Designing a minibinder against a Pontibacter UspA

A tryptophan sits on one helix of the target, Universal stress protein UspA from Pontibacter, offering both a broad ring to lean on and an NH for hydrogen bonding. The binder is a helical miniprotein of 70 residues. Every structure and binding effect described here is computed, not measured.

Target sequence: MIEILPETRNNMLAVRISDELTVDDFDQYRNLLRDLMQRYKEAHLFYEMVNVDWVQPVAAIENGMFDVIHGLDYGRVAMVGEKKWQEWAAKLISPVKKKGVRYFDLAEREQAMKWVQEGE

Starting binder: SKKEYLKLASIFISELIEMEKKGLFTEESIEKLDKLVEKLVKAKKKDDLDEYKKRIKEGKEIYKEFKKKQ

Predicted starting complex, target first:
């Protein structure tokens, strides 16, 4: 499930990702991102991952969930998670030349949100 | 290519998720995986795909090792 968070505004998209992602969830995400990038030259992203039990994280990557951070004009990307694999994943998907992708644990959610908002 | 690094990373991430589900994250396994992730990041920075593929295979061996110890 993907939920749009109330902190979403202007060129910042904040979403909560929970449980399993469906095809409709991927379609919703791609539409939100495409709409954001059509309106703004640079966008900031906040992802909160709660009880994520992905059967196929490959599918999320292949459907372009992280393409935006590898060659597009994204500002700050915060990934908030509660699991060790998520911290390692954030390091592995981060662009080599950009340091605008950061992982925060759930206790640091407020810090993560502030950091993304400062990129506006 | 950047797509190929992401595809290889996604394979490893899938294995990490399975390791967590099986309770295979111990102090020892986390230390090995931390070092492996550092090697993967370094190989990517150097654009050394052969080294990256080698480290992805090492990840599979770490998974097998700790699965057997369970």
């Amino acid at each position: 499930m993907i939920e749009i968070l109330p902190e979403t505004r202007n060129n910042m998209l904040a979403v909560r990702i929970s449980d399993e992602l469906t095809v409709d969830d991927f379609d919703q995400y791609r539409n939100l991102l495409r709409d954001l990038m059509q309106r703004y030259k640079e966008a900031h992203l906040f992802y909160e991952m709660v009880n994520v039990d992905w059967v196929q994280p490959v599918a999320a990557i292949e459907n372009g969930m992280f393409d935006v951070i590898h060659g597009l004009d994204y500002g700050r990307v915060a990934m908030v998670g509660e699991k060790k694999w998520q911290e390692w994943a954030a390091k592995l998907i981060s662009p080599v030349k950009k340091k605008g992708v950061r992982y925060f644990d759930l206790a640091e959610r407020e810090q993560a949100m502030k950091w993304v908002q400062e990129g506006e | 290519s950047k797509k190929e690094y992401l595809k290889l990373a996604s394979i490893f991430i899938s294995e990490l998720i399975e390791m967590e589900k099986k309770g295979l994250f111990t102090e020892e396994s986390i230390e090995k995986l931390d070092k492996l992730v550092e090697k993967l990041v370094k190989a990517k920075k150097k654009d050394d795909l052969d080294e990256y593929k080698k480290r992805i295979k090492e990840g599979k061996e770490i998974y097998k090792e700790f699965k057997k110890k369970q």

That tryptophan is target W88. At the start, it is surrounded by binder L16 on the first helix, F25 in the loop, and I30, L33, D34 and V37 on the second helix. Below, residues numbered 45 or lower are the binder's, and higher ones are the target's. Each trial mutates the incumbent, the best design so far, and is compared with it.

Q: What does L6→W + E20→V + K21→R + K44→H do?

A: Predicted affinity decreases. W6 reaches a hydrophobic patch including target M65, F66 and I69, but polar contacts suffer elsewhere. V20 cannot keep the salt bridge to K83 or the hydrogen bond to W85, R21 drops the bridge to D53, and H44 loses lysine's backbone hydrogen bonds. Those losses may outweigh the new packing.

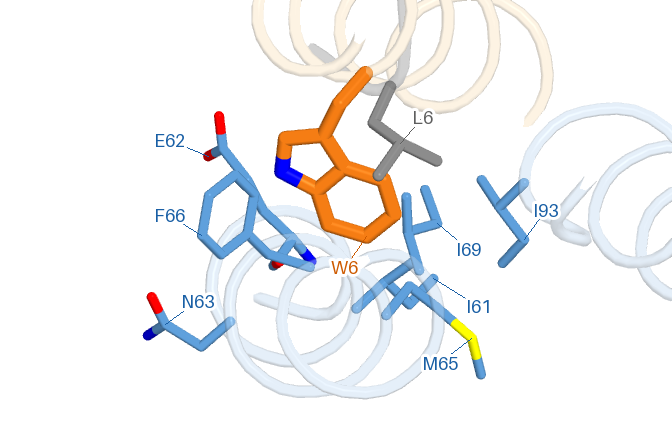
L6→W near target I61, M65, F66, I69 and I93, with the old side chain gray, the new one orange and the target blue. Here and below, any dashes link polar atoms that lie close in one sampled model; the text counts only contacts that most of the models share.

Q: How does L6→V + I17→T + F25→H + D34→I fare?

A: The modelled interface deteriorates sharply, leaving no reliable pose. In the incumbent, I17 lies against target W85, F25 against W88, and D34 both pairs with K84 and hydrogen-bonds to W88. Isoleucine can make neither polar bond, though any of the mutations could share the blame.

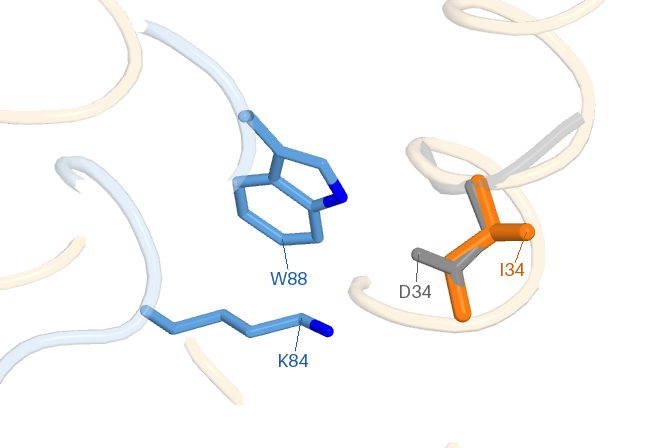
D34→I beside target K84 and W88, with the variant laid onto the earlier pose.

Q: What about F12→V + E20→D + F25→W + K44→Q?

A: Predicted affinity is essentially unchanged. The shorter D20 keeps the salt bridge to target K83, though not the hydrogen bond to W85, and W25 still covers W88. V12 only grazes L92, while Q44 trades backbone hydrogen bonds for contact with P95. The starting design stays.

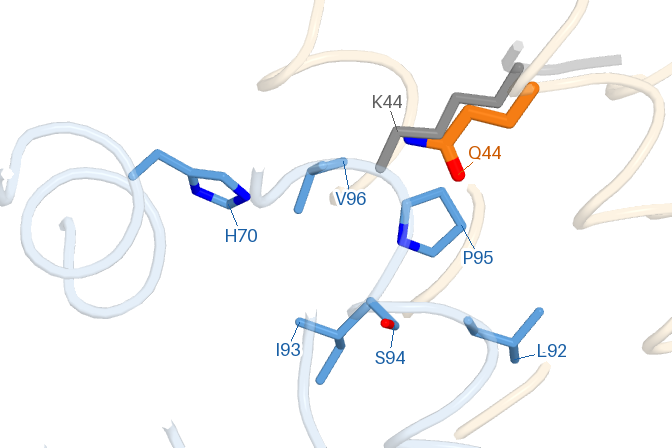
K44→Q beside target L92, S94, P95 and V96.

Q: Where does I17→R + E20→A + D34→L + L40→V lead?

A: Predicted affinity is much lower, and the binder cannot be placed with confidence. The acids that paired with target K83 and K84 are both gone, arginine replaces a hydrophobic contact with P57 and W85, and the residue against L92 shrinks. Their separate effects cannot be untangled.

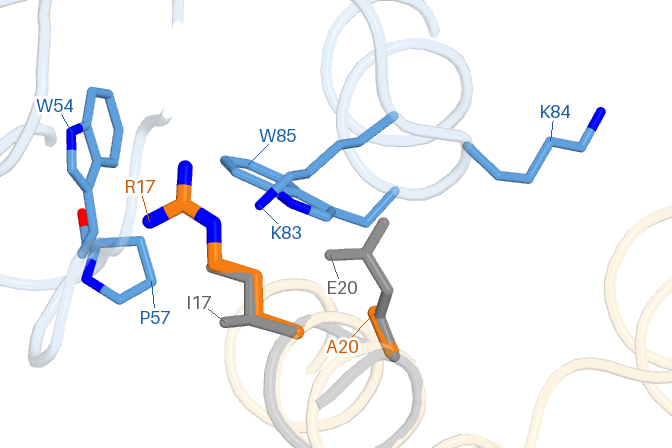
I17→R + E20→A near target P57, K83 and W85, with the variant laid onto the earlier pose.

Q: What follows from K3→I + E20→D + E38→D + K44→F?

A: The modelled interface improves. K3, near the start of the first helix, had no steady partner, whereas I3 meets target M65 and I69. On the second helix, F44 gives up hydrogen bonds to rest on P95 and V96. D20 retains the K83 bridge, and position 38 stays out of contact. Hydrophobic side chains meeting hydrophobic surface plausibly explain the gain, and all four mutations enter the incumbent.

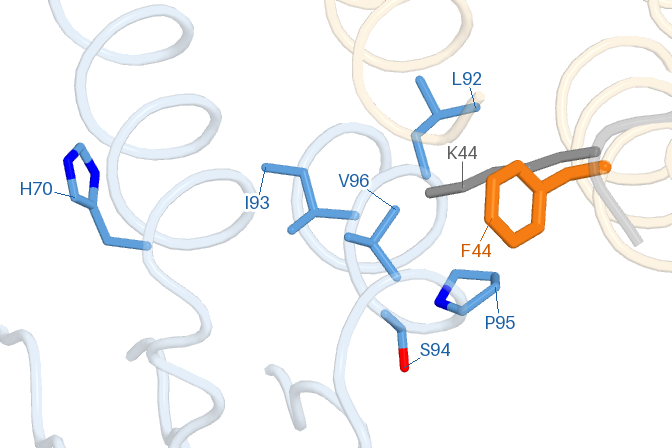
K44→F beside target L92, P95 and V96.

Q: What is the effect of L6→V + K7→L + I13→F + K21→H?

A: Predicted affinity is lower. V6 loses target V96 and hardly reaches M65, and L7 loses lysine's contact with M65. F13 keeps A89 and L92 but exchanges W85 for W88, while H21 stays on W54. A looser hold at the start of the first helix is one possible cause.

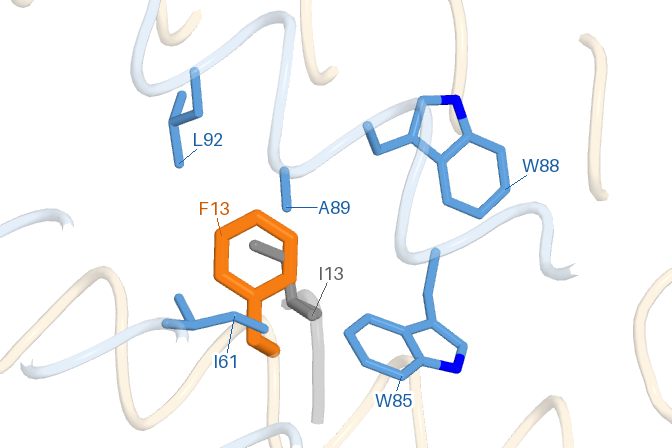
I13→F among target W85, W88, A89 and L92.

Q: How does the binder respond to K2→E + F12→W + F25→D + F44→W?

A: Predicted affinity decreases steeply, with no dependable pose. Glutamate cannot donate the hydrogen bond that K2 made to the target V96 backbone. D25 puts a charge where a ring covered W88, and the rings that met L92 and P95 both grow. Any of these could be disruptive.

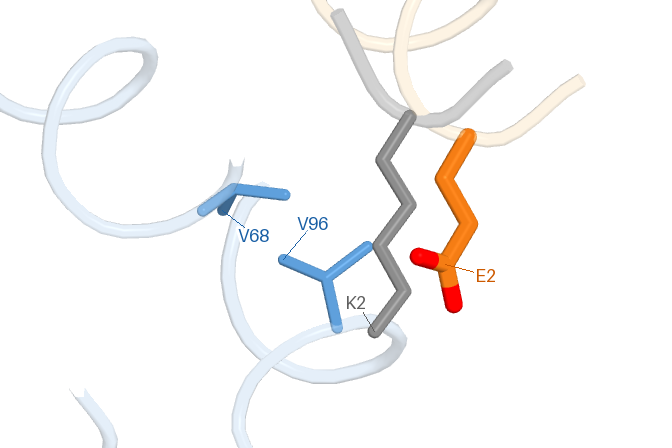
K2→E near target V68 and V96.

Q: What happens with K2→R + I13→K?

A: The modelled interface deteriorates. R2 loses the hydrogen bond to target V96 and finds no lasting replacement. K13 still touches W85 and A89 but leaves L92. A charged side chain probably suits this hydrophobic spot poorly, although the two effects are not separated.

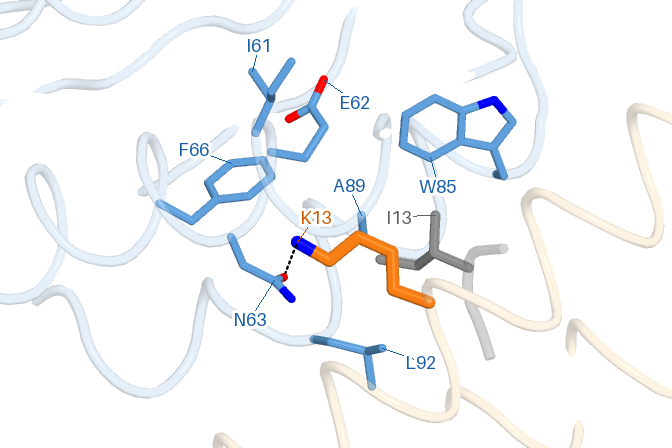
I13→K near target W85, A89 and L92.

Q: And L6→E + A9→M?

A: Predicted affinity increases substantially. The pose shifts, and where A9 had no steady contact, M9 nestles among target I69, L92, I93 and V96. E6 leaves leucine's partners, M65 and V96, to lie along F66 and I69, hydrogen-bond to H70 and form a salt bridge with K97. Binder K2 also gains a bridge to D73. Flexible methionine seems to fill a hydrophobic hollow while glutamate satisfies its polar rim. Both mutations are carried forward.

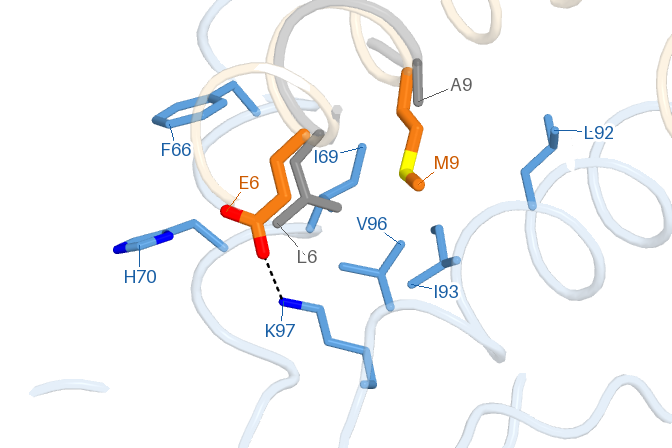
L6→E + A9→M among target I69, H70, L92, I93, V96 and K97, with the old binder laid onto the new pose.

Q: What comes of I3→S + I11→Y + I13→V + E18→W?

A: Predicted affinity is far lower. S3 lets go of target F66, and the smaller V13 keeps W85 and A89 but loses M65 and I93. Y11 finds no steady partner, and W18 touches V55 instead of V58. The added rings apparently do not make up for the lost packing.

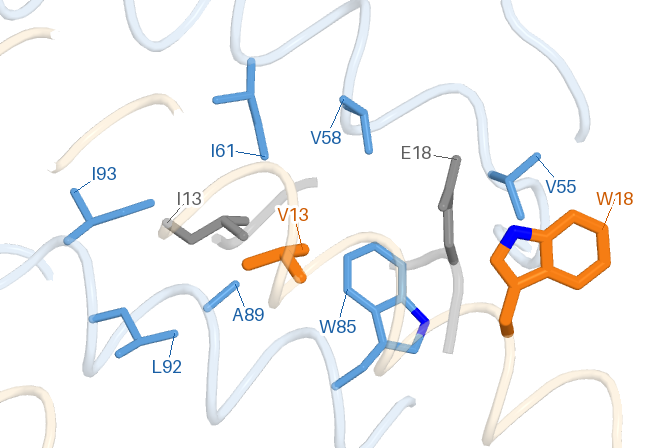
I13→V + E18→W near target V55, V58, W85, A89 and I93.

Q: How does E6→L + F12→I + L16→E + I17→L turn out?

A: The modelled interface deteriorates badly. In a shifted pose, L6 lacks glutamate's bonds to target H70 and K97, and K2 loses D73. I12 scarcely meets L92, while L17 swaps W54 for V55. E16 still touches W88, but placing a charge against that ring may be costly.

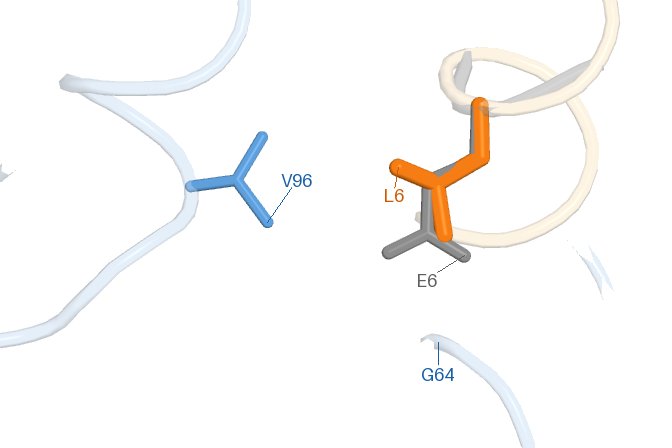
E6→L near target G64 and V96, with the old binder laid onto the new pose.

Q: What does I3→K + K7→L + D20→E + F44→K bring?

A: A large decrease in predicted affinity. Positions 3 and 7 both release target F66, and K44 leaves P95 and V96 for a hydrogen bond to H70. E20 hydrogen-bonds to K84 and W85 but no longer forms the K83 salt bridge. The pose also shifts, bringing E6 near the like-charged D67, which may add to the cost.

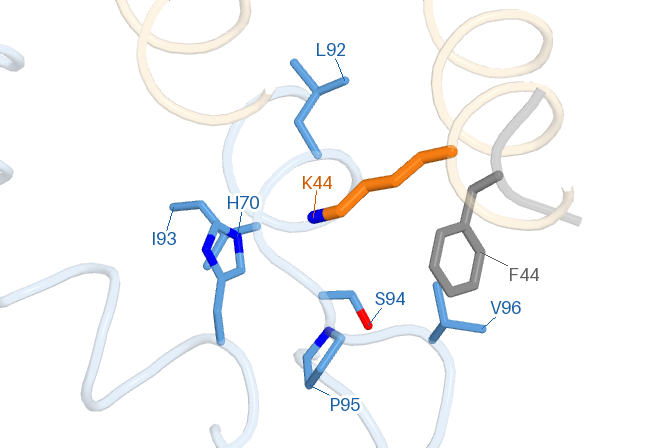
F44→K near target H70, P95 and V96.

Q: What is the result of E6→L + M9→K + F25→Y + F44→K?

A: Predicted affinity holds roughly level. L6 loses its bonds to target H70 and K97, and K44 barely reaches V96. But the pose shifts, with K9 forming a salt bridge to E62 while still lying against L92 and I93, and Y25 keeps W88 covered. This alternative arrangement may compensate, so E6, M9 and F44 are not indispensable. The incumbent stays.

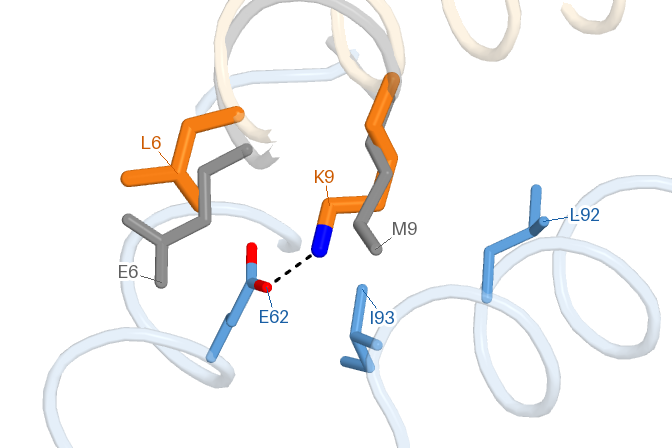
M9→K + E6→L near target E62, L92 and I93, with the old binder laid onto the new pose.

Q: What changes with K2→R + D20→S?

A: Predicted affinity decreases markedly. R2 loses target D73 and V96 yet remains near the positive K97. S20, short and neutral, cannot maintain the K83 salt bridge and only brushes W85. The bridge from E6 to K97 disappears too, suggesting that charge pairing weakens at both ends of the first helix.

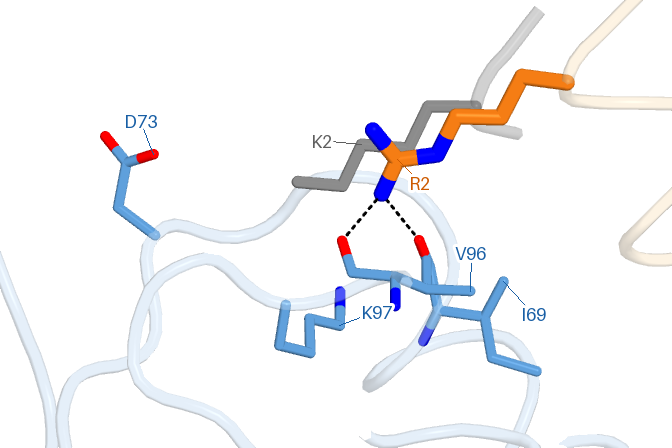
K2→R near target D73, V96 and K97.

Q: How does V37→A + F44→I compare?

A: The modelled interface deteriorates greatly. Both second-helix side chains shrink: A37 almost loses touch with target W88, K91 and L92, as I44 does with P95 and V96. K2 also loses D73. Since F44 was replaced without harm in another combination, V37 is a natural suspect, but it is not tested alone.

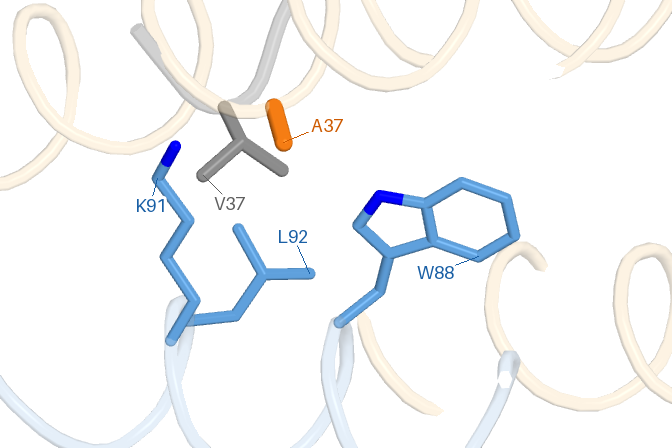
V37→A facing target W88, K91 and L92.

Q: What happens on making K7→V + L16→F + D34→A + V41→A?

A: Predicted affinity is much lower, and no trustworthy pose emerges. A34 cannot make aspartate's bonds to target K84 and W88, and F16 might crowd W88. The side chains that met F66 and K91, at positions 7 and 41, are shortened as well.

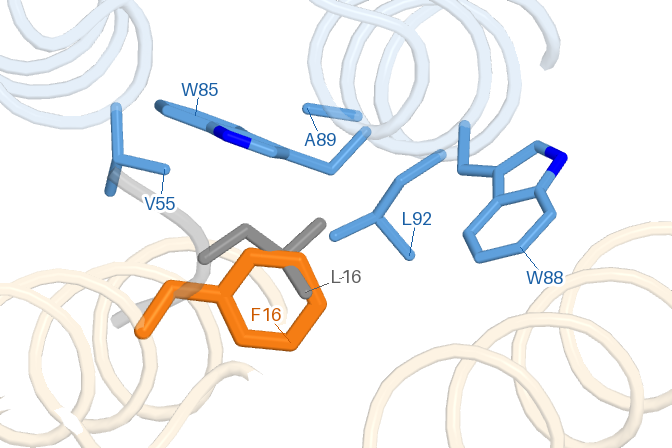
L16→F near target W85, W88, A89 and L92.

Q: What does S10→T + I13→Y + F44→W + K45→M yield?

A: Predicted affinity decreases by a wide margin. T10 moves from target M65 and F66 to E62. Y13 hydrogen-bonds to the A89 backbone and touches L92, but gives up M65, W85 and I93. W44 keeps P95 and V96, and M45 settles against P95, so the trouble more likely lies in the first helix, where K2 also loses D73.

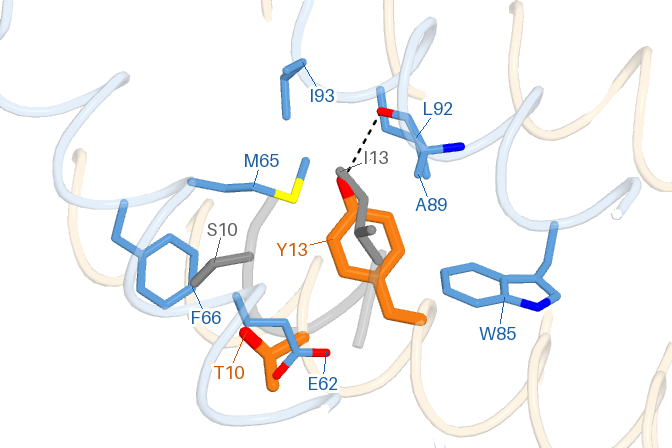
I13→Y + S10→T near target E62, M65, F66, W85, A89 and I93.

The best design overall carries K3→I + L6→E + A9→M + E20→D + E38→D + K44→F. Its predicted affinity is far higher than the starting binder's, and its interface is modelled with confidence.

Final binder: SKIEYEKLMSIFISELIEMDKKGLFTEESIEKLDKLVDKLVKAFKKDDLDEYKKRIKEGKEIYKEFKKKQ

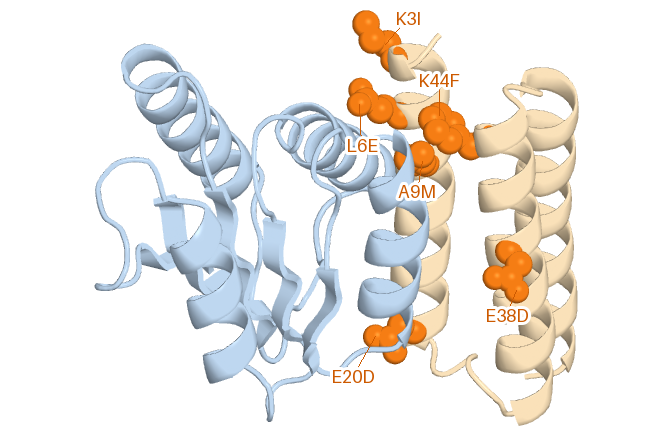
The final complex, with the target pale blue, the binder pale orange and side chains that differ from the start as orange spheres.

What does this target want? Because mutations come in groups, the lessons are inferences, but the predictions favor a hydrophobic core with charge pairs around it. Target W85, W88 and L92 are covered by binder F12, I13, L16, I17, F25, L33 and V37. Isoleucine looks best at 13, where every variant with a smaller, aromatic or charged residue does worse. At 25, tryptophan and tyrosine both appear tolerable. I3 on target F66, M9 among I69, L92, I93 and V96, and F44 on P95 and V96 extend the core.

Around the edge, the predictions favor acids at binder 20 and 34, facing target K83 and K84, and lysines at 2 and 21, facing D73 and D53. Glutamate at 6 pairs with H70 and K97 when methionine is at 9, although a shifted pose with K9 on target E62 does about as well. The changes to avoid are neutralizing positions 20 or 34, swapping K2 for arginine, shrinking the side chains on W88 and L92, and placing acids at 16 or 25 against the W88 ring.